# Nanobody variants against a RelE/ParE family toxin

The target is a type II toxin-antitoxin system RelE/ParE family toxin from Flavobacterium.

Target sequence: MQIIWSKNAQITFDAIVVYLENNFGNTVAKKFIAKANSNIQVIAKFPNLYKAISLKQSVRKATISKVCSFYYEVNEDTIVVLYFWDNRQEPIDF

Starting nanobody, numbered sequentially along the chain: QVQLQESGGGLVQAGGSLRLSCTTSGFTSSIGSISWFRQAPGEEREFVGAIIVRLDYTYYADSVKGRFTISRDNAKNTFYLQMNSLKTEDTAVYYCAAKGGGLGIPISASQYDYWGQGTQVTVSS

The two are predicted to dock like this:
Amino acid sequence: MQIIWSKNAQITFDAIVVYLENNFGNTVAKKFIAKANSNIQVIAKFPNLYKAISLKQSVRKATISKVCSFYYEVNEDTIVVLYFWDNRQEPIDF
Amino acid sequence: QVQLQESGGGLVQAGGSLRLSCTTSGFTSSIGSISWFRQAPGEEREFVGAIIVRLDYTYYADSVKGRFTISRDNAKNTFYLQMNSLKTEDTAVYYCAAKGGGLGIPISASQYDYWGQGTQVTVSS
Repeated sequence: MQIIWSKNAQITFDAIVVYLENNFGNTVAKKFIAKANSNIQVIAKFPNLYKAISLKQSVRKATISKVCSFYYEVNEDTIVVLYFWDNRQEPIDF
Repeated sequence: QVQLQESGGGLVQAGGSLRLSCTTSGFTSSIGSISWFRQAPGEEREFVGAIIVRLDYTYYADSVKGRFTISRDNAKNTFYLQMNSLKTEDTAVYYCAAKGGGLGIPISASQYDYWGQGTQVTVSS
């Protein structure tokens, strides 16, 4: 399936990478990028691997690590990455 | 304005190697990633691999991982795709593409702003 990054996904991903790079260095930031890319490739093969979050059943949460996740929407022939989330922040309502 | 030009395509036997070049111009601080895509006849453009320029981080599609390597020469404003252990299935037009800003690596061609003209790679058995 085709994977599309929304504008919010790009902004939130960049913010997390910059935060990790500044506070923990390039090696930690690169590990996060590797985990995120690996999870995105997995959902391209198995779009329904993670459970839907609500009765508006197209949105799912993929866990990258204990502290970070991303949310995605499964459409007919595309997956839209909606945003990345630092688990230490409050979740956005769906 | 960012411009991209591929070179180094050609005919090669299966098991062989080839290095493609992507020369960039108009590049300032705005390039986020450089990616390679390929397109076989009658197919859509397929993601091959990418480099996040600021981090020098490389990422590859599973179909080419371990066989293809992306590198760069900052002095020449050039990115390379080294292709080893080539298979007939690797036959395609290869494109380099650039995305302005950001550290993400979209695998969909539609999210890339700038494209080269393409270079043909043909792998014969």

All structures and binding outcomes here are computed predictions, not measurements.

## Step 1: L55T and L103W

In the starting nanobody, the first template, L55 in CDR2 makes a backbone hydrogen bond to target K30. L103 in CDR3 makes one to target D14 and rests against D14 and V17. The paired edits are predicted to be severely damaging. No reliable pose emerges, so neither can be singled out, and the template stays.

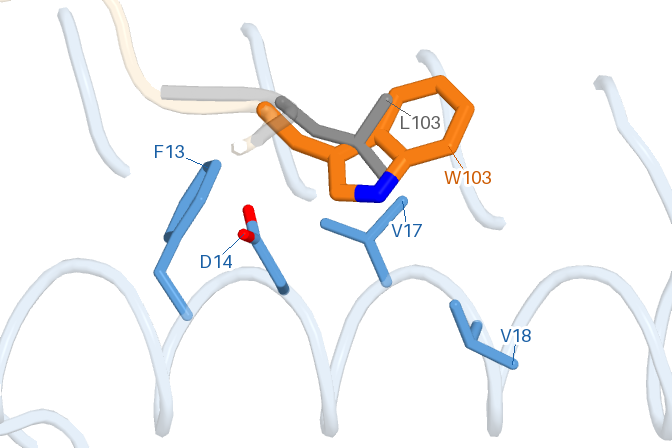
L103W beside target F13, D14, V17 and V18, with the old side chain gray, the new one orange and target residues blue. Each close-up shows one of several predicted models, with close polar atoms joined by dashes; the text goes by what most predictions agree on, which may be fewer bonds.

## Step 2: L103Y and I107E

Binder L103 touches target D14 and V17, while I107 lies against target I3. Predicted binding is improved, and this variant becomes the template. Y103 keeps the leucine's contacts, adds target F13 and V18, and hydrogen bonds to E21. E107 trades I3 for a hydrogen bond to target Q41. The ring's broader coverage of the helix may help, though either edit could be responsible.

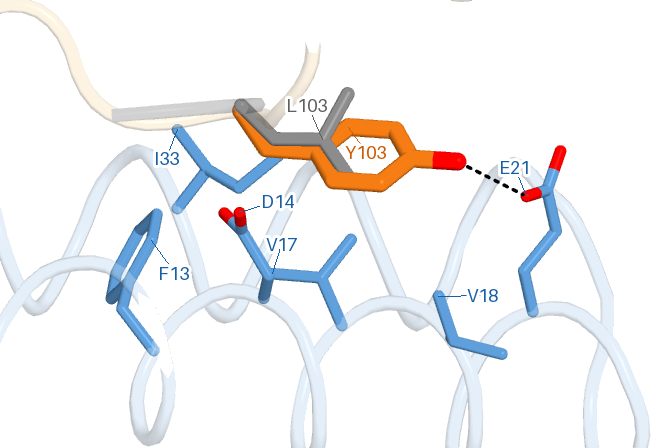
L103Y with target F13, D14, V17, V18 and E21.

## Step 3: I105Q

In CDR3, I105 only grazes target W5 and N37. The variant scores far below the template. Q105 meets W5 and hydrogen bonds to target Q10, but CDR2 contacts shift: R54 and L55 gain some, while Y57 loses packing against target A34, and Y59 against N37 and Q41. Those losses may outweigh the gains.

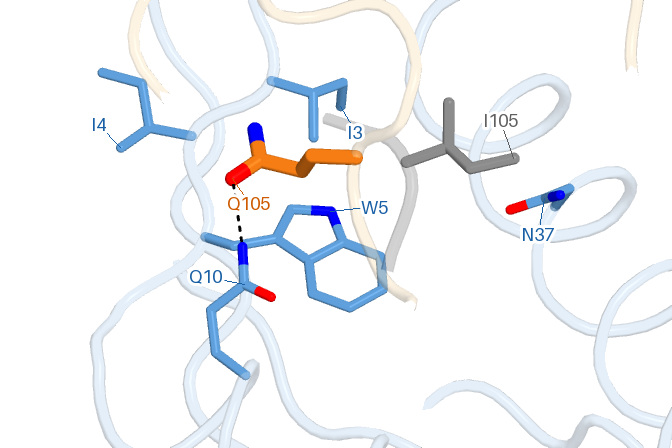
I105Q with target W5, Q10 and N37.

## Step 4: Y57H, Y103W and G104M

Binder Y57 in CDR2 covers target K30, I33 and A34, Y103 covers the patch around V17, and G104 skims W5, F13 and D14. The combination is computed to be highly unfavorable. Without a dependable pose, contacts cannot explain why.

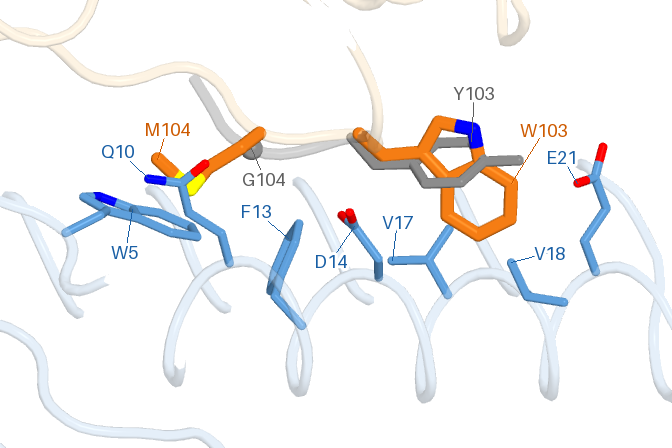
Y103W and G104M laid onto the template's pose, near target W5, F13, D14 and V17.

## Step 5: S108A

S108 in CDR3 touches and hydrogen bonds to target Q2. The edit is predicted to be advantageous and joins the template. A108 still sits against Q2, suggesting that the hydroxyl is dispensable and a small nonpolar group suits this strand.

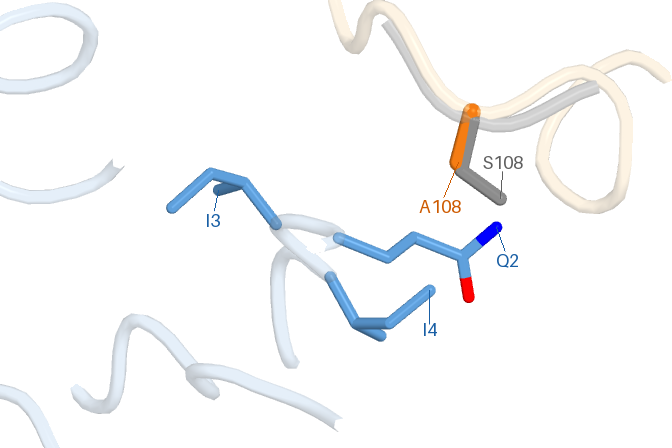
S108A with target Q2, I3 and I4.

## Step 6: R54F

R54 in CDR2 forms a salt bridge with target E21. The edit is predicted to destabilize the complex greatly, and the nanobody cannot be placed with confidence. Phenylalanine cannot pair with a carboxylate, so the lost charge is a plausible cause.

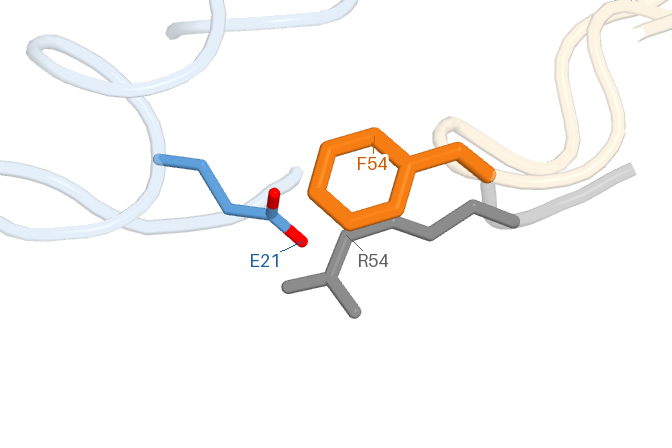
R54F laid onto the template's pose, beside target E21.

## Step 7: R54T and Y57T

Binder R54 pairs with target E21, and Y57 lies across K30, I33 and A34. Predicted binding is sharply reduced, with no trustworthy pose. Short, neutral threonines probably replace neither the charge pair nor the ring's packing.

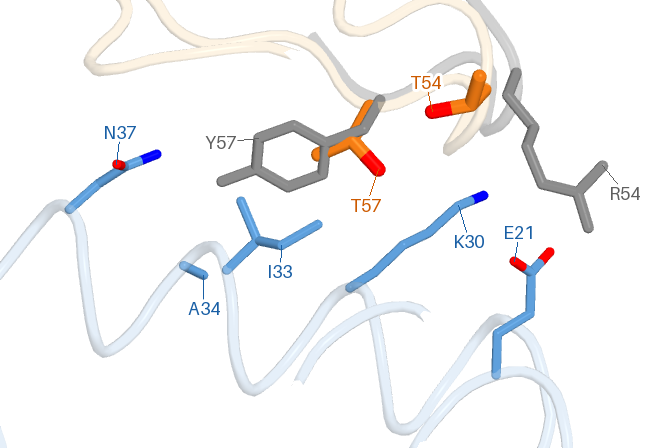
R54T and Y57T laid onto the template's pose, near target E21, K30, I33 and A34.

## Step 8: Y103L and Q111E

Binder Y103 covers target F13, D14, V17 and V18. Q111 in CDR3 lies along target I4 and W5 and hydrogen bonds to the W5 backbone. The pair scores far below the template and yields no convincing pose. Leucine may cover less of the helix, while glutamate lacks the amide that lets glutamine donate a hydrogen bond.

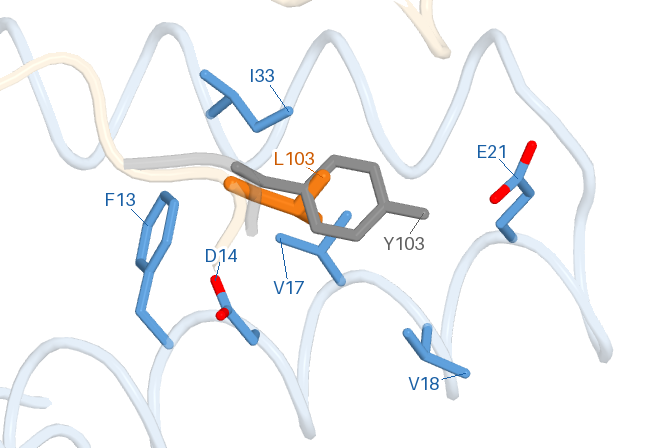
Y103L laid onto the template's pose, near target F13, D14, V17 and V18.

## Step 9: K99Q and Y103K

In CDR3, K99 brushes target Q10, and Y103 occupies the target's V17 patch. These edits are computed to be strongly unfavorable. Q99 remains marginal. K103 forms a salt bridge with target D14 but loses V18, and some CDR2 contacts shift. The new charge pair seems a poor substitute for the ring.

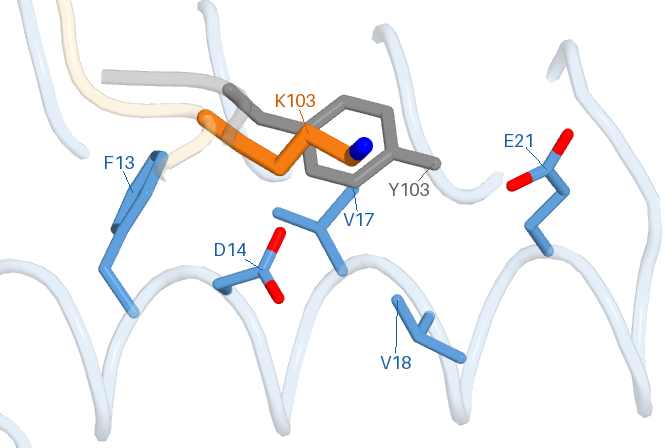
Y103K with target F13, D14, V17 and V18.

## Step 10: G104Y and I105V

Binder G104 lightly touches target W5, F13 and D14, and I105 grazes W5 and N37. Predicted binding is essentially unchanged, so the template stays. Y104 nestles against target W5, Q10 and F13 and hydrogen bonds to Q10, while V105 just reaches W5. There appears to be room for a ring, but added contacts need not bring a net gain.

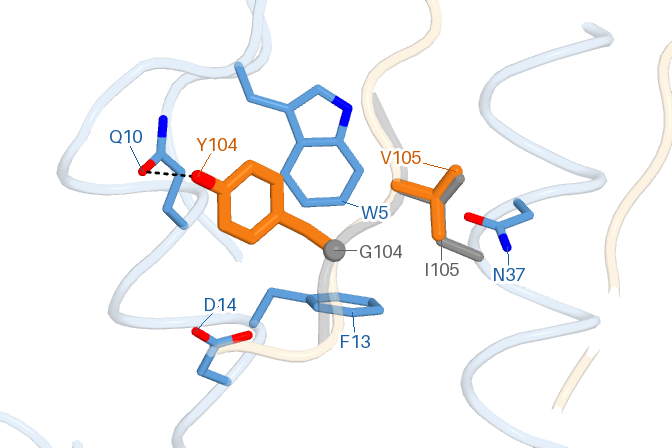
G104Y and I105V with target W5, Q10, F13 and N37.

## Step 11: Y59Q, K99N and G100V

Y59 in CDR2 rests on target N37 and Q41, hydrogen bonding to the latter. In CDR3, K99 brushes target Q10 and G100 has no lasting contact. The trio is predicted to stabilize the complex and enters the template. Q59 touches and hydrogen bonds to N37, and binder L55 gains contact with target E21. N99 and V100 make no persistent target contact. The amide pairing or an altered loop shape could explain the gain.

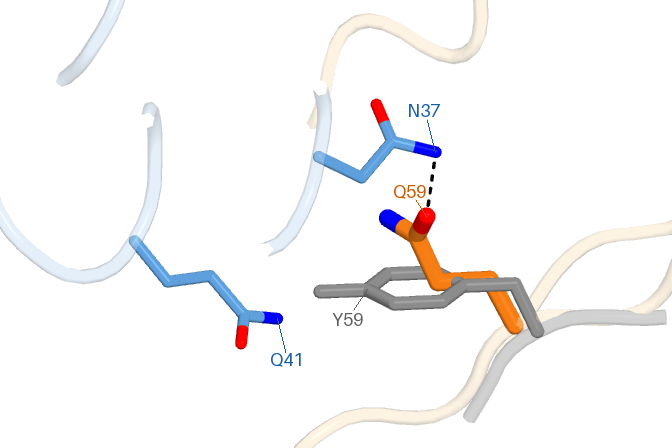
Y59Q with target N37 and Q41.

## Step 12: Y103H and Q111F

Binder Y103 covers the target's V17 patch, and Q111 holds target I4 and W5. The edits are predicted to be very damaging. H103 retains only V17 packing and the backbone bond to D14. F111 spreads along target I4 through K7 but loses the W5 hydrogen bond. Both sites plausibly suffer, and binder Y57 and A108 lose contacts too.

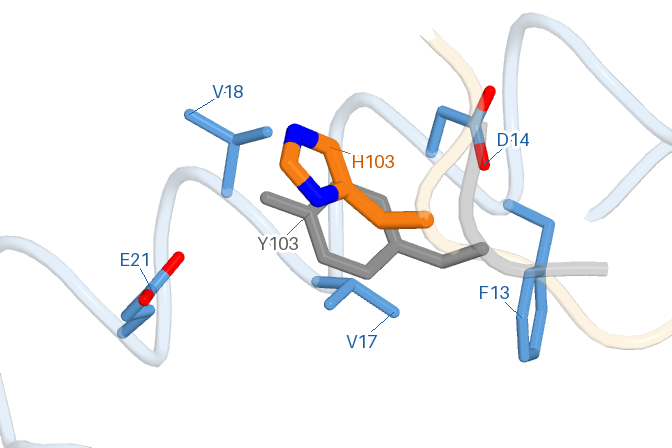
Y103H with target F13, D14, V17 and V18.

## Step 13: Q59Y and Q111E

Binder Q59 hydrogen bonds to target N37, and Q111 to the W5 backbone. Predicted binding is greatly reduced, and no pose is reliable. Since earlier templates accommodate Y59, Q111E is the likelier cause, although it is not isolated.

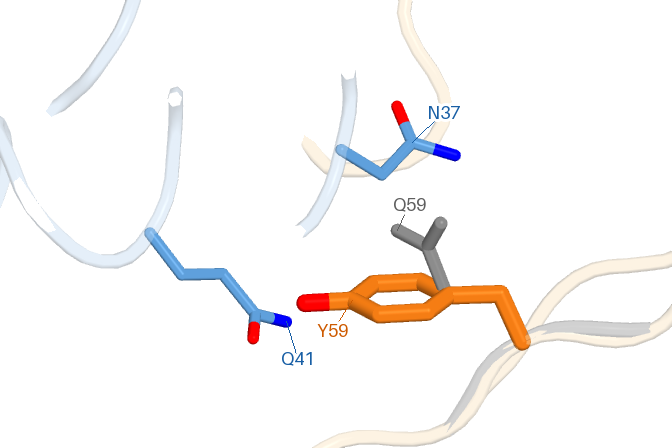
Q59Y laid onto the template's pose, near target N37 and Q41.

## Step 14: Q111K

Binder Q111, which lies on target I4 and W5 and bonds to the W5 backbone, now changes alone. The variant scores far below the template and has no clear placement. Lysine can donate hydrogen bonds, so the site probably depends on the shape or neutrality of the amide.

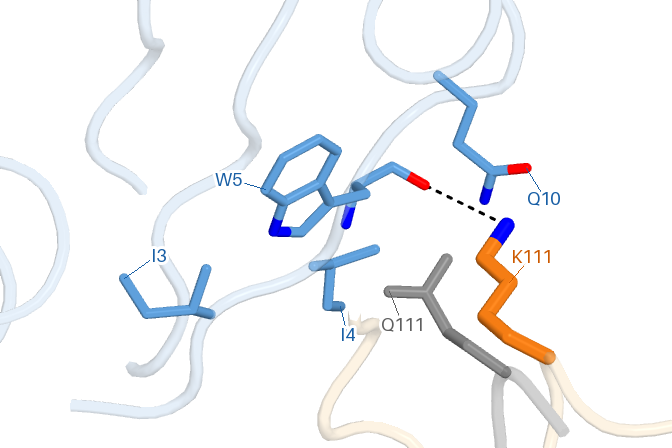
Q111K with target I3, I4, W5 and Q10.

## Step 15: Y103H

Binder Y103 contacts target F13, D14, V17 and V18. Histidine alone is computed to be unfavorable, though less so than alongside Q111F. H103 keeps the backbone bond and adds another hydrogen bond to D14, but misses V18. The smaller, more polar ring probably covers this largely hydrophobic patch less well.

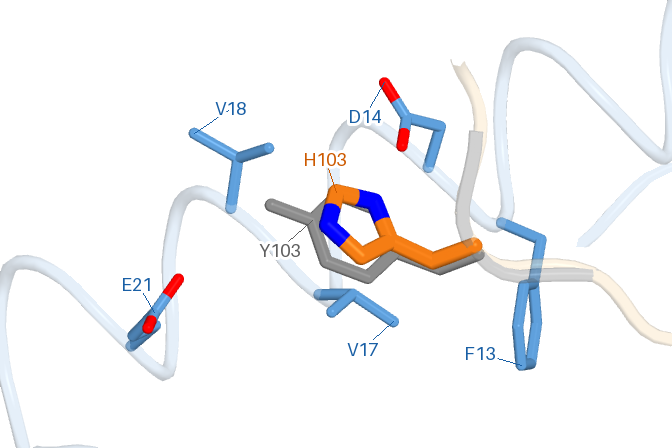
Y103H beside target F13, D14, V17, V18 and E21.

## Step 16: E107I, A108S and Q111E

Binder E107 now only grazes target Q41, A108 touches Q2, and Q111 holds I4 and W5. The set is predicted to destabilize the complex strongly. I107 meets target I3, and S108 hydrogen bonds to its backbone. E111 keeps a bond to the W5 backbone but loses packing against W5, and binder L55 leaves target E21. Charge at 111 may be costly, but the two reversions could also contribute.

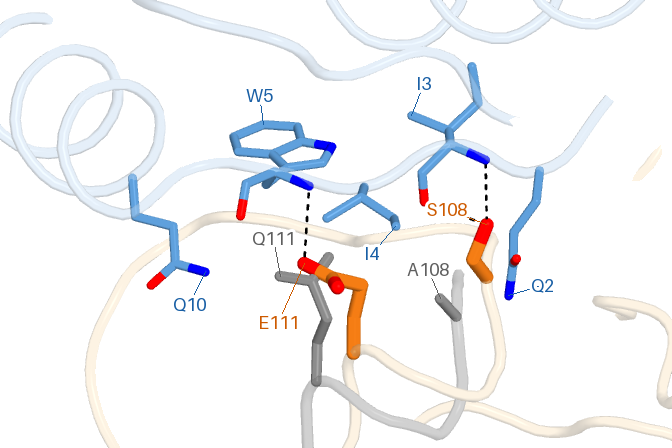
Q111E and A108S with target Q2, I3, I4 and W5.

## The design with Y59Q, K99N, G100V, L103Y, I107E and S108A

The template from step 11 is the best overall. It scores far above the starting nanobody, and its interface is predicted with moderate confidence.

Final sequence: QVQLQESGGGLVQAGGSLRLSCTTSGFTSSIGSISWFRQAPGEEREFVGAIIVRLDYTQYADSVKGRFTISRDNAKNTFYLQMNSLKTEDTAVYYCAANVGGYGIPEAASQYDYWGQGTQVTVSS

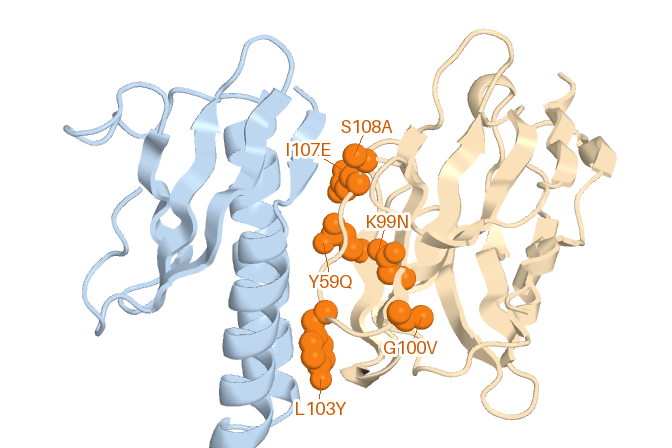
The whole final complex, with the target pale blue, the binder pale orange and side chains that differ from the start as orange spheres.

## What this target wants from a binder

In CDR3, the predictions favor tyrosine at 103, spanning target F13, D14, V17 and V18, and neutral glutamine at 111, against the strand at I4 and W5. Alanine is preferred to serine at 108, beside target Q2.

In CDR2, they favor keeping hydrophobic or aromatic I52, L55 and Y57 against the target helix bearing K30, I33 and A34, though none is tested alone. Binder Q59 supplies an amide for target N37, and framework D62 a negative charge for target K45. Arginine at 54 is worth retaining, even though its salt bridge to target E21 is not among the final modelled contacts. Binder Q59, N99, V100 and E107 are supported only as parts of combined edits.

The predictions argue against charged or aromatic residues at 111, histidine at 103 and phenylalanine at 54. Combinations that put tryptophan, lysine or leucine at 103, or shrink Y57, also fare poorly. Position 105 appears best kept nonpolar: as elsewhere on this surface, a new hydrogen bond need not repay lost packing.